# Nanobody mutations at the surface of a bacterial four-helix bundle

A phenylalanine on one helix of the target, a bacterial four-helix bundle protein, sat among leucines and acidic residues at the site addressed by this nanobody. All structures and binding changes described here came from computational prediction, not measurement.

Target sequence: MSYEHKDLAQGRWGKLSFLEQMANIGNEVGRALNWRAKQNPVYSQQALERSFELIDLTLDSVKGFARLRELARLREVIADYFLGTNQFGSTERSLRKYFLSFTYAARRNH

Starting nanobody: EVQLVESGGGVVQPGGSLRLSCVASRISVRRHGMAWYRQTPGNQRDWLATIFSSGYTTYADSVKGRFTVSRDNAKNTVYLQMNSLRPEDTALYYCRDIRTDYWGQGTLVTVSS

Numbering is sequential along each chain rather than following an antibody scheme. Both chains had a Phe52, and all mutations were in the binder.

## Round 1: F52I and R99W

Binder Phe52, in CDR2, packed against target Leu48, Glu49 and Phe52, while Arg99, in CDR3, touched target Val42. Together, F52I and R99W appeared to impair predicted binding severely. No reliable pose emerged, and the two effects could not be separated.

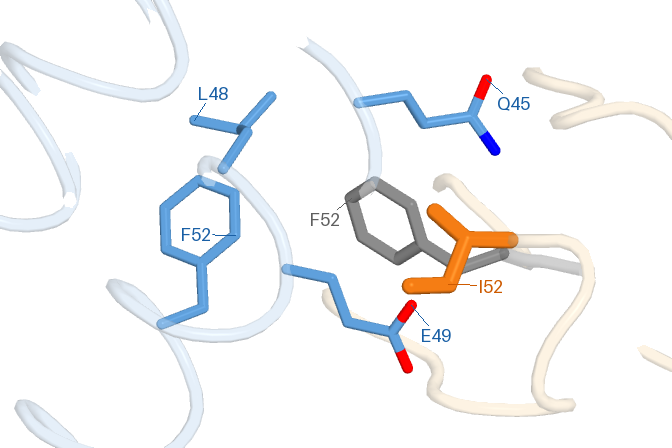
F52I overlaid on the earlier pose, with the old side chain gray, the new one orange, and target Gln45, Leu48, Glu49 and Phe52 blue. Throughout, dashed lines are the polar contacts of just the one model drawn; the description keeps to bonds found in a majority of the models.

## Round 2: F52V and T58P

F52V shrank the same ring position, and T58P replaced a CDR2 threonine that touched target Phe52 and hydrogen-bonded to Arg75. The predicted outcome, against the starting design, was a large loss. The complex could not be modelled confidently; lost packing or a proline-distorted strand may have contributed.

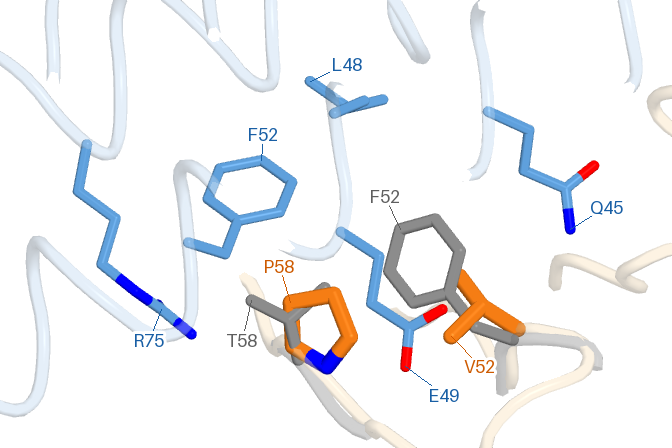
F52V and T58P overlaid on the earlier pose, near target Leu48, Phe52 and Arg75.

## Round 3: Y56F

Binder Tyr56, in CDR2, lay against target Glu49, Phe52 and Glu53 and hydrogen-bonded to Asp56. In terms of predicted binding, Y56F was an improvement, and it was carried forward. Phenylalanine kept the packing and gave up the hydrogen bond, suggesting that the hydroxyl did not repay the cost of shedding its water.

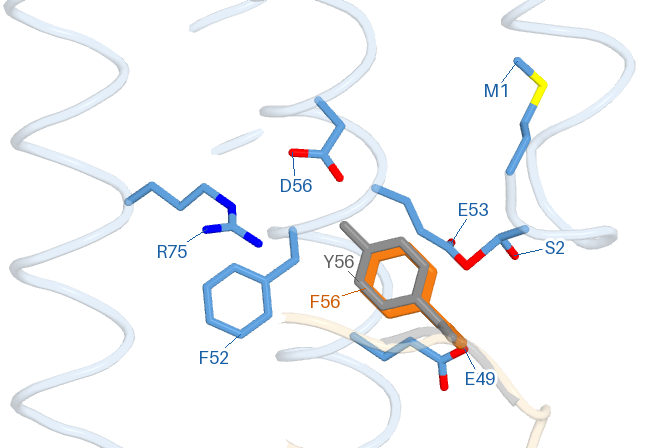
Y56F beside target Glu49, Phe52, Glu53 and Asp56.

## Round 4: T50S and T58E

In CDR2, T50S shortened a residue that grazed target Leu83, and T58E put an acid where threonine had bonded to target Arg75. The pair appeared to weaken modelled binding greatly. Glutamate might have paired with that arginine, but there was no trustworthy pose to explain the result.

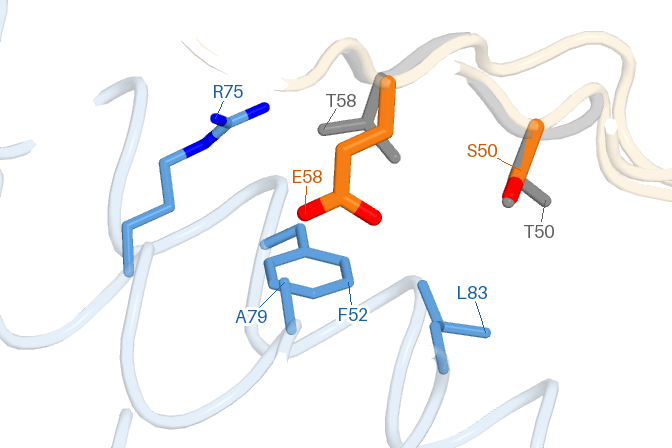
T50S and T58E overlaid on the earlier pose, near target Phe52, Arg75 and Leu83.

## Round 5: I98T

Binder Ile98, in CDR3, packed on target Gln45 and bonded to it through the backbone. The computed outcome for I98T, compared with the best design so far, was a loss. Threonine kept the backbone bond and traded the packing for a side-chain hydrogen bond, apparently an insufficient substitute.

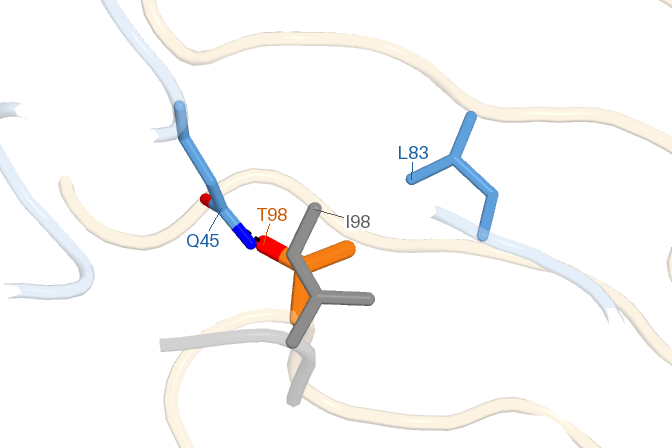
I98T beside target Gln45 and Leu83.

## Round 6: F56L and I98F

F56L removed the ring covering target Glu49, Phe52 and Glu53, and I98F enlarged the residue against target Gln45. In predicted binding, this was a large step backward. No dependable pose was found, so a poor fit at either position remained possible.

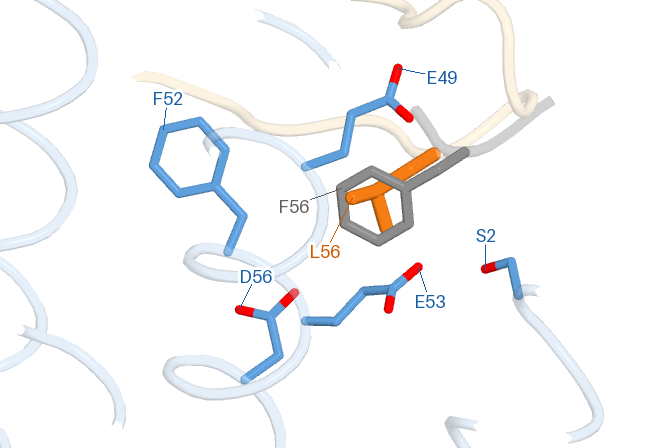
F56L near target Glu49, Phe52 and Glu53.

## Round 7: S54R and R99L

Binder Ser54, in CDR2, hydrogen-bonded to target Glu49, and Arg99 rested on target Val42. S54R with R99L appeared to improve predicted binding, and both were retained.

Arg54 formed a salt bridge and a backbone hydrogen bond with Glu49, packing against it and target Ser2. Leu99 covered target Pro41 as well as Val42. Binder Phe56 also gained a backbone bond to Glu49 and packing on target Asp56. Moving positive charge from a nonpolar patch to an acidic one plausibly helped, although neither mutation was tested alone.

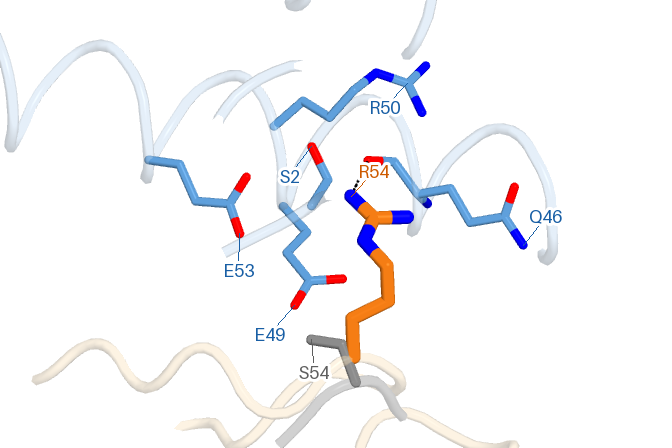
S54R among target Ser2, Glu49 and Glu53.

## Round 8: F56R and T57K

F56R replaced the ring on target Glu49, Phe52, Glu53 and Asp56, while T57K altered a CDR2 residue with no consistent target contact. The expected binding outcome was a loss relative to the best design so far. Arg56 kept most of the packing and formed a salt bridge with Asp56, binder Gly55 gained a backbone bond to Glu49, and Lys57 found no steady partner. A flexible, charged chain may have covered target Phe52 less well than a ring.

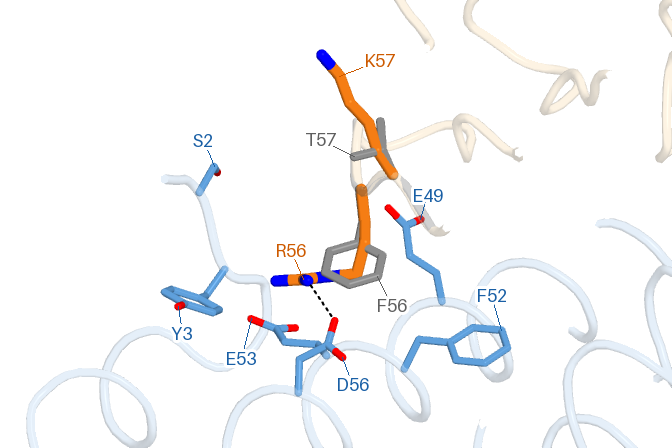
F56R and T57K, with target Glu49, Phe52, Glu53 and Asp56.

## Round 9: F52Y

F52Y added a hydroxyl to the binder ring seated against target Leu48, Glu49 and Phe52. For predicted binding, it was a major setback, and no confident pose remained. As the only change, it suggested that this spot had little room for extra bulk or a buried polar group.

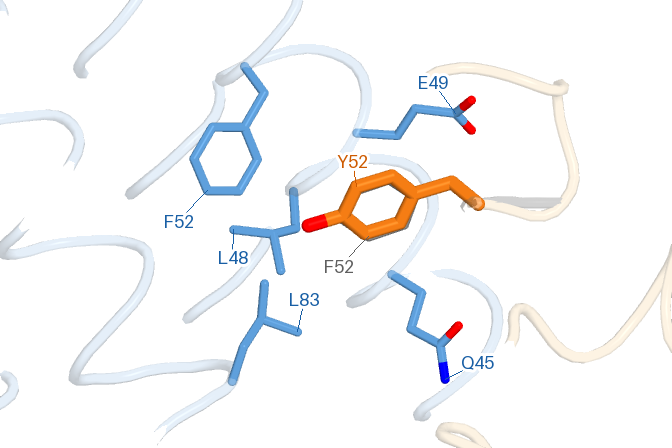
F52Y overlaid on the earlier pose, near target Leu48, Glu49 and Phe52.

## Round 10: S53P and I98N

Binder Ser53, in CDR2, only brushed target Glu49, and Ile98 packed on target Gln45. S53P with I98N appeared to strengthen modelled binding, and both were carried forward.

Pro53 packed against Gln45, and Asn98 both packed on it and hydrogen-bonded to it, whereas Thr98 had lost the packing. Framework Gln44 lost its hydrogen bond to target Thr85. Closer enclosure of Gln45, or stiffening of CDR2 by proline, may have outweighed that loss.

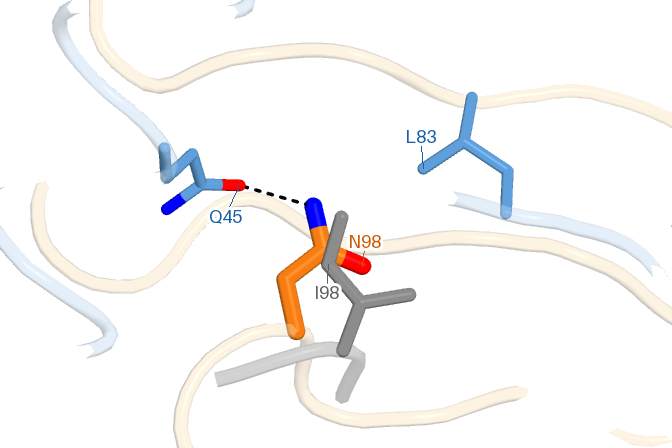
I98N beside target Gln45 and Leu83.

## Round 11: F52L and R54V

Binder Phe52 now also touched target Gln45, and Arg54 formed salt bridges with target Glu49 and Glu53. The predicted outcome for F52L with R54V was a heavy loss against the best design so far. No reliable complex was obtained, probably because ring packing, charge pairing or both had been removed.

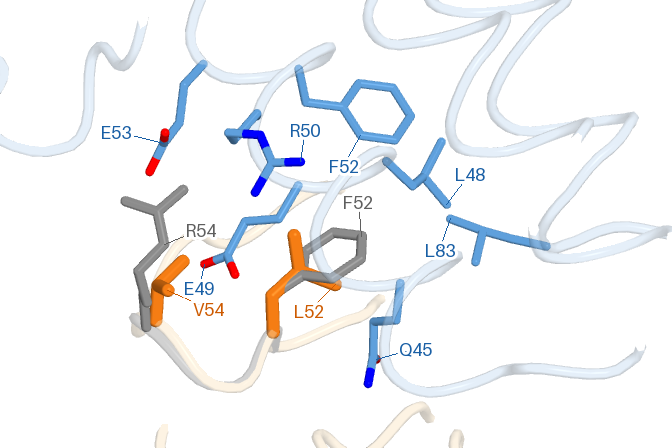
F52L and R54V overlaid on the earlier pose, near target Glu49, Phe52 and Glu53.

## Round 12: F56R and L99G

F56R again replaced the ring beside target Phe52, and L99G removed the side chain covering target Pro41 and Val42. In computed binding, the pair was a step backward.

Arg56 formed a salt bridge with target Asp56 and a hydrogen bond to His5, but lay near the like-charged Arg75. Gly99 scarcely reached Pro41. Binder His32 picked up packing on Val42 but lost its backbone bond to target Gln45. Repulsion and reduced nonpolar cover were both plausible costs.

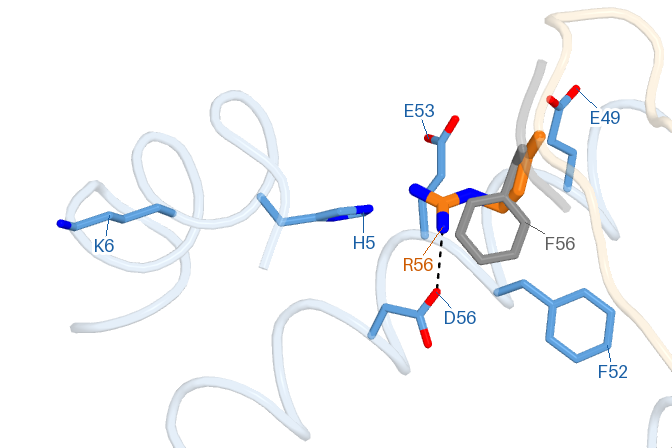
F56R among target His5, Glu49, Phe52 and Asp56.

## Round 13: H32T

Binder His32, in CDR1, hydrogen-bonded through its backbone to target Gln45. H32T appeared to impair predicted binding. The bond persisted and binder Thr58 gained packing on target Phe52, so the contacts did not explain the decline.

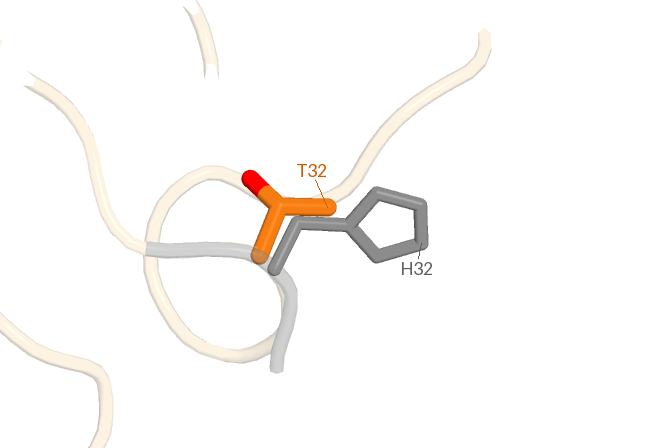
H32T, with no target residue close enough to be drawn.

## Round 14: F52K

F52K placed lysine where the binder ring met target Gln45, Leu48, Glu49 and Phe52. The modelled outcome, against the best design so far, was a large loss, with no credible pose. Despite the nearby glutamate, a flexible, charged chain probably could not replace the ring's packing.

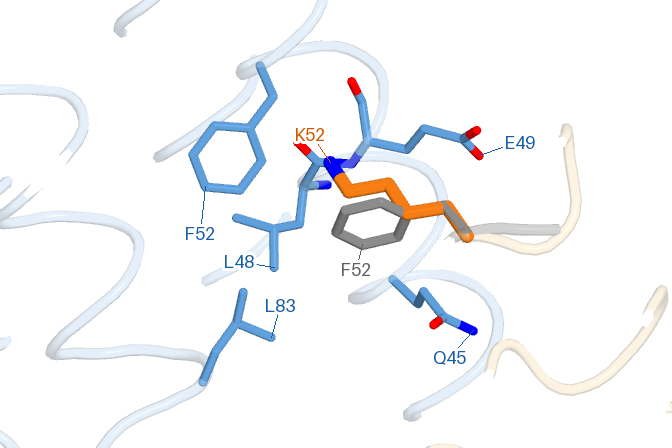
F52K overlaid on the earlier pose, near target Leu48, Glu49 and Phe52.

## Round 15: P53L and R54Y

Binder Pro53 rested on target Gln45, and Arg54 paired with target Glu49 and Glu53. In terms of predicted binding, P53L with R54Y fell far behind the best design so far. The pose was uncertain; loss of loop rigidity or of the salt bridges could have been responsible.

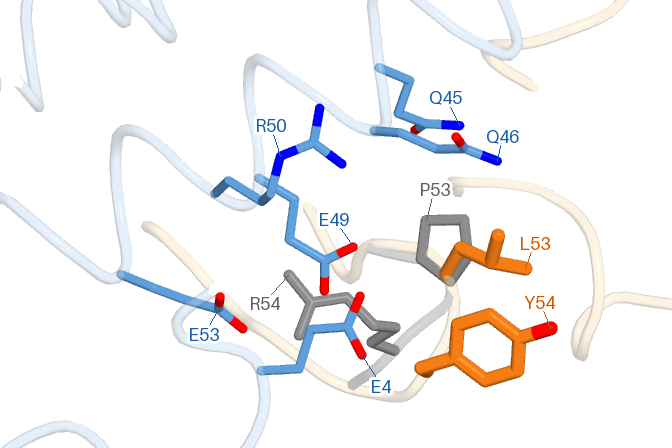
P53L and R54Y overlaid on the earlier pose, near target Gln45, Glu49 and Glu53.

## Round 16: P53S and F56Y

P53S and F56Y restored the starting residues where proline touched target Gln45 and phenylalanine lay across target Glu49, Phe52, Glu53 and Asp56. The reversions appeared to reduce computed binding. Tyr56 regained its hydrogen bond to Asp56, but Ser53 only skimmed Gln45 and Glu49, and binder Asn98 lost its bond to Gln45. This agreed with round 3 and hinted that proline helped position Asn98.

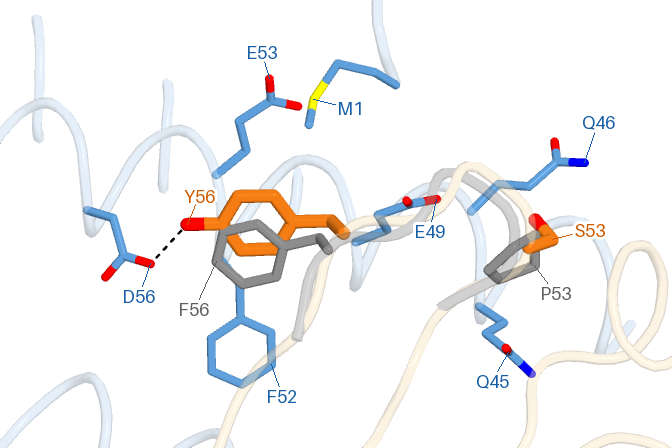
P53S and F56Y near target Gln45, Glu49, Phe52 and Asp56.

## Round 17: T50I and F52I

Binder Thr50 made marginal contact with target Leu83, and binder Phe52 packed on target Gln45, Leu48, Glu49 and Phe52. The predicted outcome for T50I with F52I was a large loss.

Both isoleucines packed on Leu83, and Ile52 kept Glu49 and Phe52 but no longer reached Gln45 or Leu48. Binder His32 and Tyr37 lost their hydrogen bonds to Gln45 and the Leu83 backbone, respectively. The changes suggested that the nanobody had shifted into a poorer fit.

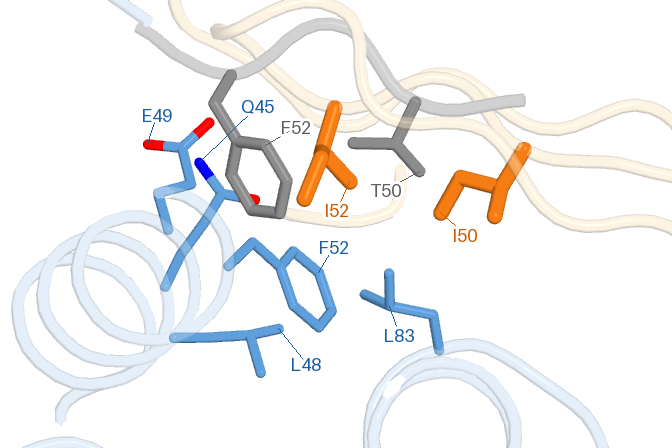
T50I and F52I near target Leu48, Phe52 and Leu83.

## The best design and what the target favors

The best design came from round 10 and carried S53P, S54R, Y56F, I98N and R99L. Its interface was modelled confidently, and its predicted binding was far better than that of the starting nanobody.

Final nanobody: EVQLVESGGGVVQPGGSLRLSCVASRISVRRHGMAWYRQTPGNQRDWLATIFPRGFTTYADSVKGRFTVSRDNAKNTVYLQMNSLRPEDTALYYCRDNLTDYWGQGTLVTVSS

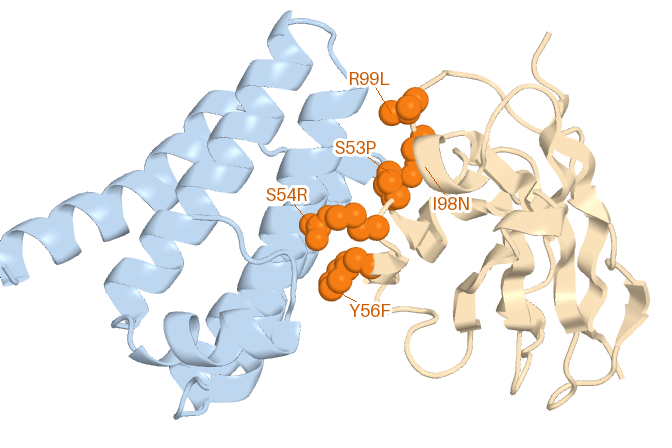
The final complex, with the target pale blue, the binder pale orange, and side chains that differ from the start as orange spheres.

The predictions favored phenylalanine at binder positions 52 and 56, both against target Phe52. Position 52 looked especially strict: tyrosine or lysine alone was highly damaging, and every pair containing an aliphatic replacement fared very poorly.

Around these rings, the favored combination placed Arg54 against target Glu49 and Glu53, Pro53 and Asn98 around target Gln45, and a nonpolar Leu99 on target Pro41 and Val42. These residues arrived in pairs, so their individual contributions remained uncertain. Framework Tyr37 and Trp47, never varied, held the patch around target Leu83.

The predictions argued against threonine at binder positions 32 or 98 and, less directly, against the tested changes at 50 and 58. They also disfavored giving up ring packing for a polar contact, or adding one at position 56, where neither a hydrogen bond nor a salt bridge to target Asp56 came with an improvement.